# Refining a nanobody against an NADPH-dependent oxidoreductase

The target was an NADPH-dependent oxidoreductase from Pseudomonadota.

Target sequence: MPAAQAASNDVVRNLLGHRSVRAYLPRAVPDEVLVAAIAAAQSASTSSNLQAWSVVTVTDPLRKARLAALAGKQRHVEEAPLFLAWVLDLSRLRRAGESKREATDGLDYLESFVVGAVDTTLAAQNAAVAFESFGLGLVFIGGMRNRPEAVARELGLPQSSMVLFGMCVGYPDPDQLPAIKPRLPQAVVLHREQYNVAAERGAVDTYDRCVFDYLRERGDAGGTWTDVAVERVRGPEALSGRDRLRDALSGLAFKLL

Starting nanobody, numbered sequentially along its chain: QVQLQESGGGSVQAGGSLKLSCAASGRFSGILSFGWFRQAPGQDREFVATIARTGYTNYADSVKGRFTISRDNAKNTGYLQMNSLKPEDTAVYYCAAARVSLEDDGGNTLYWGQGTQVTVSS

The two are predicted to dock like this:
Amino acid sequence: MPAAQAASNDVVRNLLGHRSVRAYLPRAVPDEVLVAAIAAAQSASTSSNLQAWSVVTVTDPLRKARLAALAGKQRHVEEAPLFLAWVLDLSRLRRAGESKREATDGLDYLESFVVGAVDTTLAAQNAAVAFESFGLGLVFIGGMRNRPEAVARELGLPQSSMVLFGMCVGYPDPDQLPAIKPRLPQAVVLHREQYNVAAERGAVDTYDRCVFDYLRERGDAGGTWTDVAVERVRGPEALSGRDRLRDALSGLAFKLL
Amino acid sequence: QVQLQESGGGSVQAGGSLKLSCAASGRFSGILSFGWFRQAPGQDREFVATIARTGYTNYADSVKGRFTISRDNAKNTGYLQMNSLKPEDTAVYYCAAARVSLEDDGGNTLYWGQGTQVTVSS
């Protein structure tokens, strides 16, 4: 549980209220809310001001259906009134260098991919907070990485860009509002001065019971957090095709030197 | 691909005992949990008990102290020992098994048995 004695304000309360919403009313997301969320995304920290991200909005039902199929049959991708494809985008920097006849070979290195991934994630999370502050619900979609070249073709992405993840956005269906999930104890994730592995002792077991009880109370015969986490990382078959991500990235002109 | 084979149901007088078994077979990397649910005529299916791979358990309040869930990980089999049975325990008992959904990044896939009848007479 987050610390109940922590400092609080409206921003912190909004952040702590996050839940992944996968069921929406048919009501459209107002354009002024989208514009505000993108402004918030543009205000995110970005390494050396590189701004190595872009976003594509999708409302067309046929395009959403094709993206949903690529994301492993996730119906909420099709059903959300607004879908955002968050793009790790090195292509704009490559074009800027080309226009000045300057080398951009650094973009071929793994470091630039990491920069792009961080930039995209920080921008998207700022947008998420903004959407939620307007009463919207959202969920991130990792399935955009299952077949990233096909997603890139669907959205007409240039080389040196890819959809890193998606976001479904809409007004939450109040009859299907999810609960807030329990999180790891703060002592497991927050370390003072140095990393202390011993801080986990017993705390993960306590969290496993908490998650197991949470799932049971919702009528789910799921596992502990540890059981689920291990299954997700056990081997390539659990990665939904993302075990081939390096090859797909090569096909999108990410050399990752 | 996961198939559940239930056994051990039947009729018993109040105060008696039964032990249900649920054997899981098929292709899978492992079962996260076994659970038992029950459904009496005209009622919604209700939770009875569940057990994690590591042995951690949960029970519905109506069965605590009377029912014991267990599992044998080597045999991929879950068990429900039902003691001190009451007429209100009469229901079709369904085994459930959970594993991580390979197609849904946040979900579990639940597999269900066909159910076994438990009847507890006055």

All structures and binding effects described here were predicted by computation, and none was measured.

## The three binding loops

Step 1 introduced E103->D + G106->D in the binder's CDR3, and predicted affinity rose. G106 had only grazed the target's R232, whereas D106 lay against the target's R22 and formed a salt bridge with it. Position 103 stayed in light contact near the target's G72. The new charge pair was the likelier cause, although neither substitution was tested alone. This design became the reference, the best so far and the basis for the next step.

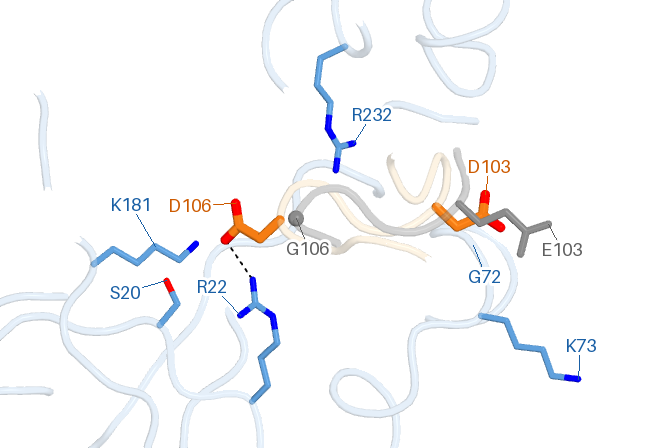
E103->D + G106->D near the target's R22, G72, K181 and R232, with old side chains in gray, new ones in orange and target residues in blue. Throughout, dashed lines are the polar contacts of just the one model drawn; the text goes by what most predictions agree on, which may be fewer bonds.

In step 2, L32->Y + A52->T + N58->D, spanning CDR1 and CDR2, raised predicted affinity. Y32 kept leucine's packing on the target's D227 and V228, reached G223 and hydrogen-bonded to D220. T52 traded alanine's contact with the target's F212 for packing and a hydrogen bond at D227, which the binder's T54 now bonded to as well. D58 rested on the target's F212, giving up contacts with D213 and R216. Hydroxyl groups suit carboxylate partners, which may explain the gain. All three substitutions were kept.

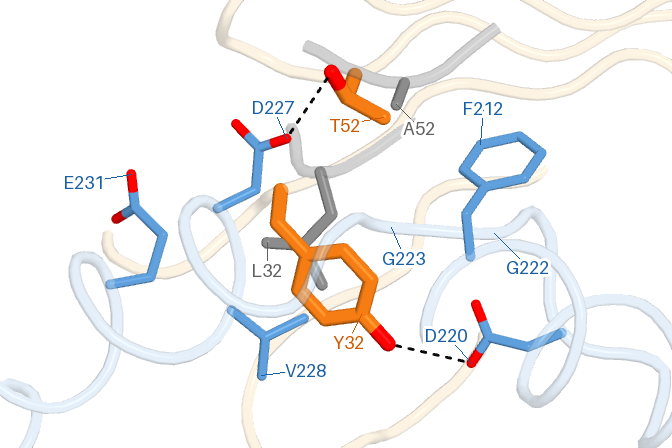
L32->Y + A52->T beside the target's F212, D220, D227 and V228.

Step 3 made the single CDR3 substitution S101->N. Predicted affinity rose, and N101 joined the reference. Both residues hydrogen-bonded to the target's R232 through their backbone, and the binder's D103 lost a hydrogen bond to the target's N146, so the contacts did not explain the improvement.

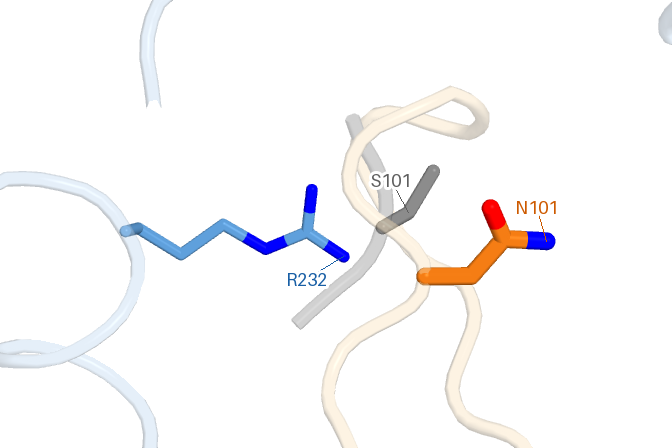
S101->N next to the target's R232.

## CDR3 and the target's basic residues

With G30->R + D106->E in step 4, predicted affinity fell, and the reference was retained. In CDR1, R30 lay against the target's E231 and A238, where glycine had made little contact, but formed no salt bridge. In the reference, D106 paired with both R22 and K181 of the target, while E106 paired only with R22. Either that loss or the replacement of a flexible glycine could have been responsible.

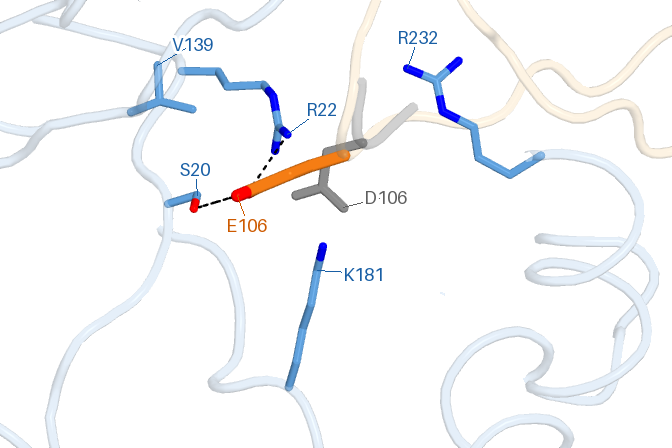
D106->E near the target's R22, K181 and R232.

Step 5 combined Y56->L + D103->S + D106->P, and predicted affinity fell steeply. No reliable binding arrangement emerged, and the variant was discarded. In CDR2, Y56 had covered the target's R209, F212 and T224. D103 had touched the target's G72 and bonded through its backbone to Q74, while D106 had held the R22 and K181 salt bridges. An aromatic ring and two charges disappeared together, so their separate costs remained unknown.

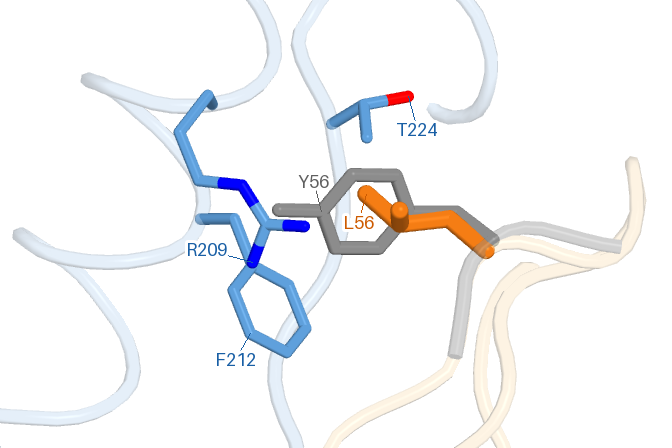
Y56->L with the target's R209, F212 and T224.

Y32->H + G107->I, in step 6, lowered predicted affinity and was not kept. H32 still touched the target's D227 and V228 but lost D220, G222 and G223. In CDR3, I107 packed against the target's K181, Y214, L215 and V228, yet glycine's backbone hydrogen bond to R232 disappeared. So did the bonds from the binder's N101 and D105 to the target's R232 and G142, respectively. The added packing apparently could not offset these losses.

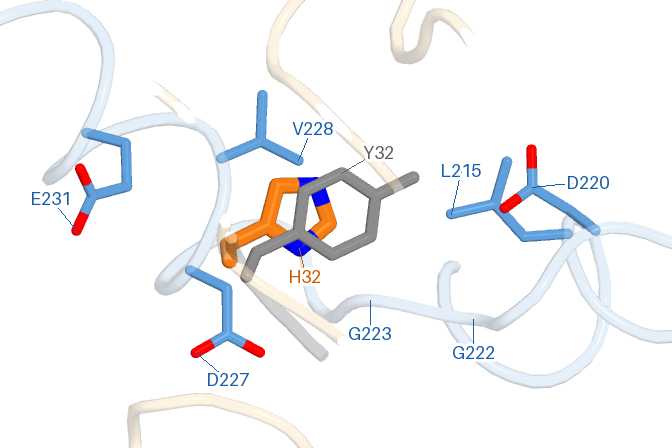
Y32->H near the target's D220, G223, D227 and V228.

Step 7 tested S33->D + D105->E. Predicted affinity dropped sharply, with no dependable model of the complex, and the reference stood. In CDR1, S33 had hydrogen-bonded to the backbone of the target's G222, while D105 had bonded to the G142 backbone and formed a salt bridge with R242. A new negative charge near the target's D220 and D227 might have been repelled, or the longer glutamate might have fitted poorly at 105.

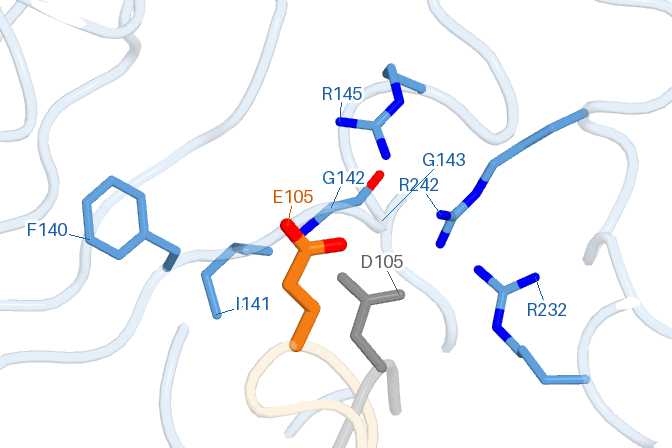
D105->E among the target's G142, R232 and R242.

## Around the target's D227 and E231

In step 8, T52->S + G107->R produced a large fall in predicted affinity and was rejected. S52 preserved the hydrogen bond to the target's D227 but, lacking threonine's methyl group, no longer packed on F212 or D227. R107 lost the backbone bond to the target's R232 and placed a positive charge beside R22, a probable source of repulsion. Like isoleucine, it also coincided with the loss of the binder's D105 bond to the target's G142, suggesting that a side chain at 107 disturbed the loop.

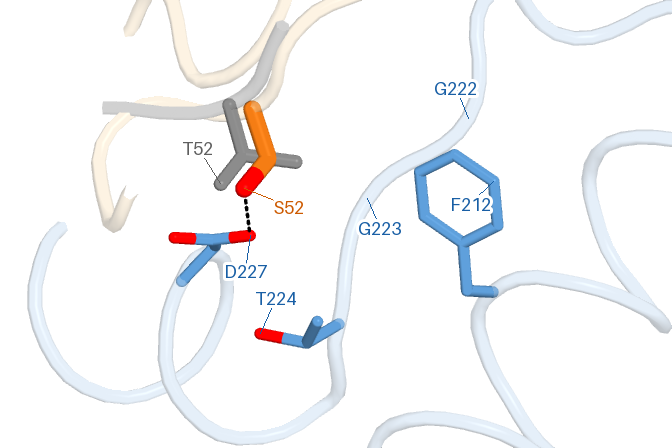
T52->S beside the target's F212 and D227.

Step 9 paired G30->P + D106->E. Predicted affinity fell markedly, leaving the reference unchanged. P30, like glycine, only skimmed the target near E231. This time E106 kept both salt bridges, to the target's R22 and K181, so glutamate was capable of reaching both. The binder's G107 lost its bond to the target's R232, and R53 stopped packing on R234. Proline may have constrained CDR1 unfavorably, but the contacts left the size of the fall unexplained.

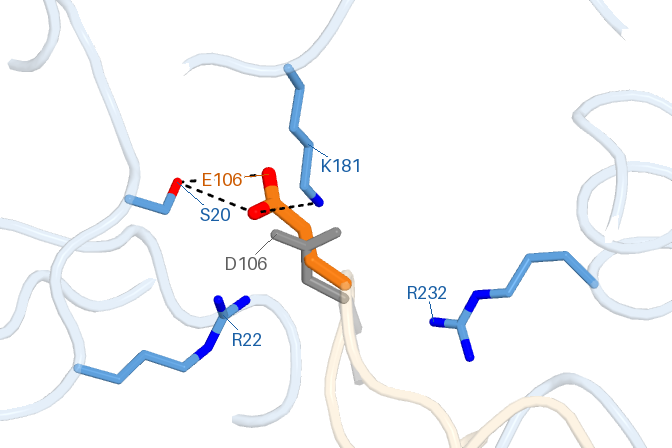
D106->E with the target's R22, K181 and R232.

Step 10, G30->K + T54->A + L102->N, also lowered predicted affinity greatly and was set aside. K30 rested on the target's E231 without a salt bridge. A54 kept its backbone bond to the target's D227 but lost threonine's side-chain bond and packing there. In CDR3, N102 likewise kept a backbone bond, to the target's S240, but lost leucine's contact with A238. Backbone bonds alone seemed insufficient at these sites, although K30 may have contributed to the fall.

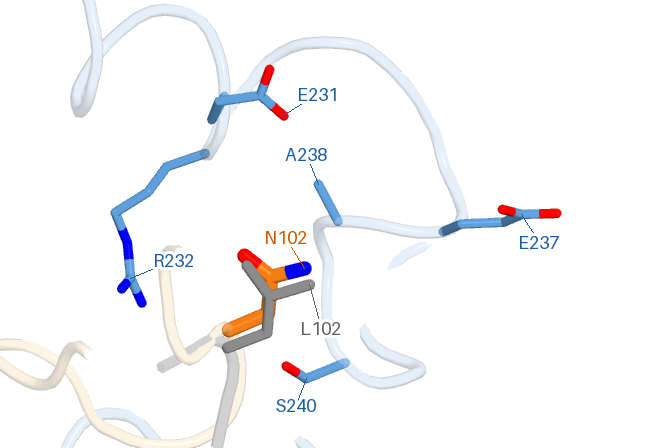
L102->N near the target's E237, A238 and S240.

After T52->S + D105->P in step 11, predicted affinity fell, so the reference remained. Here S52 touched the target's F212 but lost D227; in neither of its models did serine hold both, as threonine did. P105 made no lasting contact, giving up the target's G142 backbone and R242 salt bridge. Proline has neither a charge nor a backbone NH, so it was a poor chemical match for this polar site.

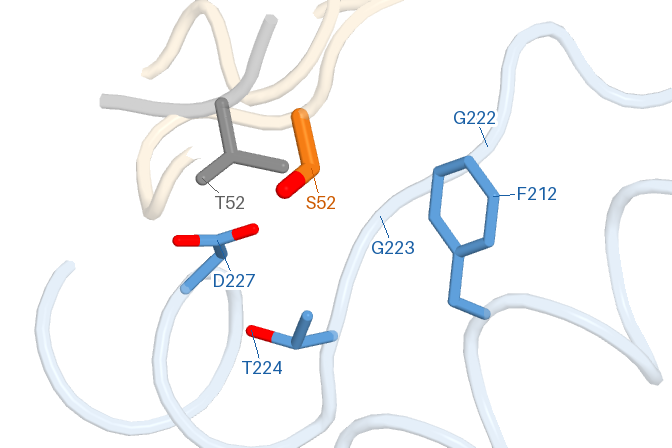
T52->S near the target's F212, T224 and D227.

## CDR1, CDR3 and the target's R232 to S240 stretch

Step 12 introduced S33->A + L102->Y, and predicted affinity rose. A33 gave up serine's hydrogen bond to the target's G222. Y102 preserved the contacts with the target's A238 and S240 and extended its packing to E237, which also gained a hydrogen bond from the binder's S29. The broader aromatic surface plausibly outweighed the lost bond, though A33 may have helped too. This design became the reference.

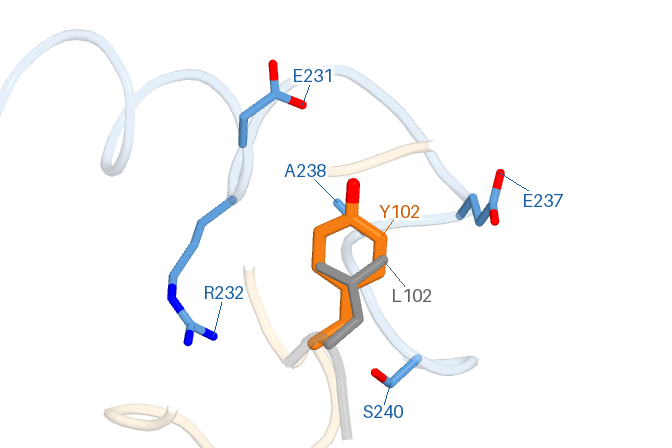
L102->Y beside the target's E237, A238 and S240.

In step 13, the adjacent CDR3 substitutions R99->L + V100->A + N101->D caused a steep fall in predicted affinity and were discarded. R99 had only brushed the target's E237, and L99 made no persistent contact. A100 lost most of valine's packing on the target's E231 and R232. D101 lost the backbone bond to the target's R232, as did the binder's D104. Together, the changes appeared to loosen the loop's hold on that arginine.

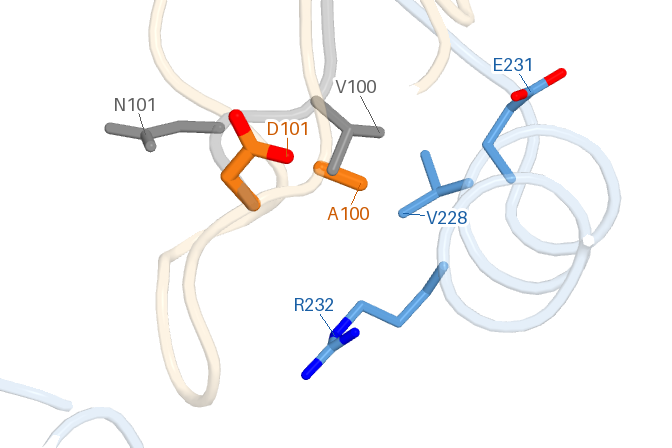
V100->A + N101->D near the target's V228, E231 and R232.

Step 14 examined Y32->H alone. Predicted affinity fell sharply, and tyrosine was retained. Of the target's D220, G222, G223, D227 and V228, histidine contacted only V228. The binder's T50, D105 and L110 also lost contacts. Histidine missed D220 both here and in step 6, suggesting that the site needed tyrosine's larger ring and farther-reaching hydroxyl.

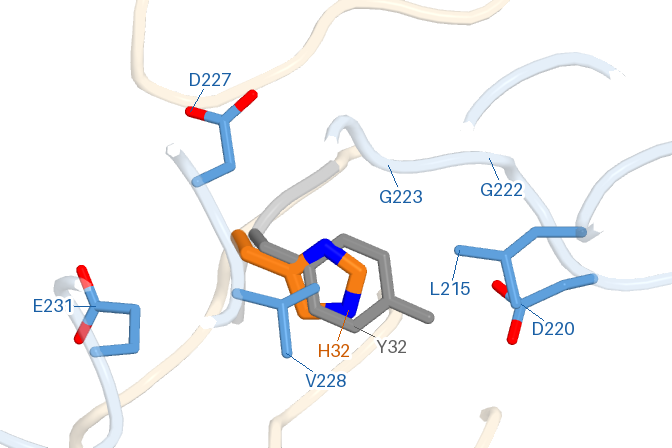
Y32->H with the target's D220, G222, G223, D227 and V228.

With R53->Y + D103->N in step 15, predicted affinity declined, and neither substitution was adopted. In CDR2, R53 had formed a salt bridge with the target's E231, despite lying against the like-charged R234. Y53 removed that possible repulsion but also the salt bridge, leaving only faint contact. N103 reproduced aspartate's contacts with the target's G72, Q74 and S240, making position 53 the likelier source of the loss.

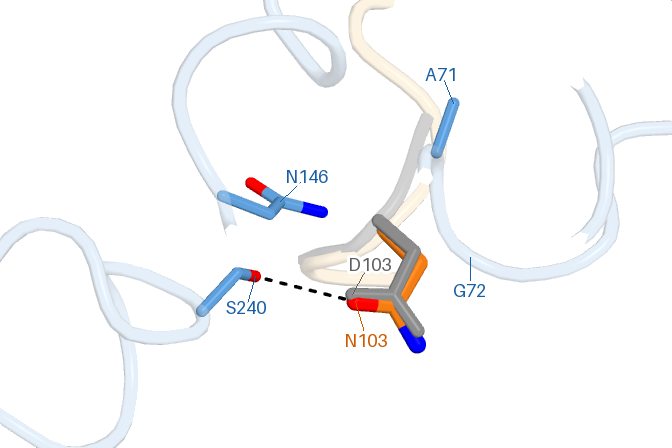
D103->N near the target's A71, G72, N146 and S240.

Step 16 applied V100->E + Y102->R. The fall in predicted affinity was large, and the reference stayed. E100 gained a salt bridge with the target's R232 but lost valine's packing on E231, a residue of like charge. R102 kept none of tyrosine's contacts with the target's E237, A238 and S240. The binder's S29 and N101 also lost hydrogen bonds. The new charge pair apparently could not compensate.

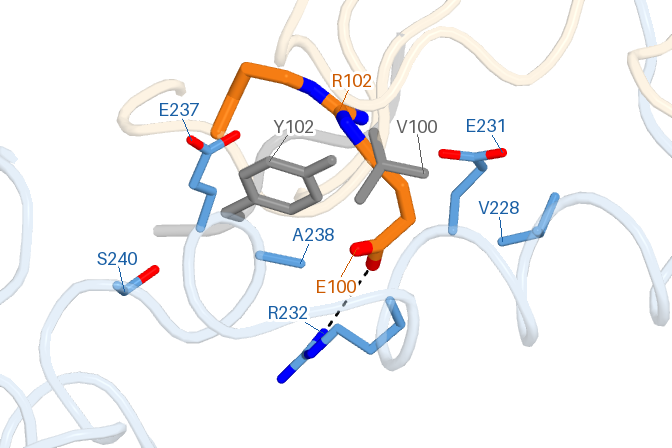
V100->E + Y102->R around the target's E231, R232, E237, A238 and S240.

## What the predictions favor

The best design came from step 12 and carried L32->Y + S33->A + A52->T + N58->D + S101->N + L102->Y + E103->D + G106->D. Its predicted affinity was far above that of the starting nanobody, and its interface was modelled with confidence.

Final sequence: QVQLQESGGGSVQAGGSLKLSCAASGRFSGIYAFGWFRQAPGQDREFVATITRTGYTDYADSVKGRFTISRDNAKNTGYLQMNSLKPEDTAVYYCAAARVNYDDDDGNTLYWGQGTQVTVSS

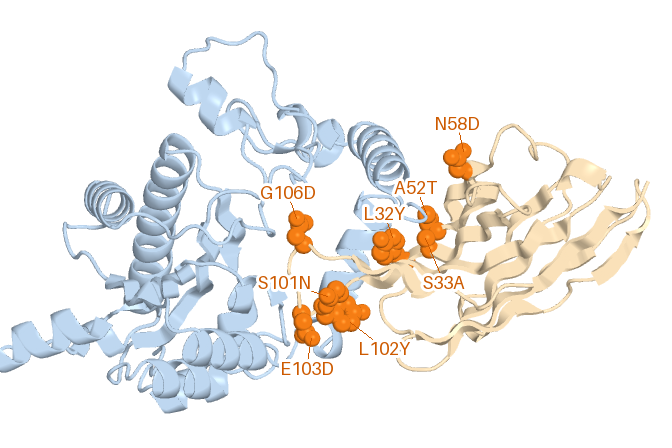
The final complex, with the target in pale blue, the binder in pale orange and side chains that differ from the start as orange spheres.

The predictions favored an acidic CDR3, with the binder's D104, D105 and D106 facing the target's R22, K181 and R242. Backbone bonds from the binder's 101, 104, 105 and 107 held the target's R232. Asparagine was preferred to serine at 101, and glycine appeared best at 107. Valine at 100 and tyrosine at 102 supplied packing on the target's E231, R232, E237 and A238.

In CDR1, the clearest preference was tyrosine at 32, spanning the target's D220 to V228. In CDR2, the models favored threonines at 52 and 54 for the target's D227, arginine at 53 for E231, and tyrosine at 56 over R209 and F212.

The predictions argued against histidine at binder position 32. Less certainly, because these changes came in combinations, they also argued against replacing G30 or G107, lengthening or removing the acids at 105 and 106, shrinking the side chains at 52, 54, 56 or 100, and placing charges at 33, 100 or 102.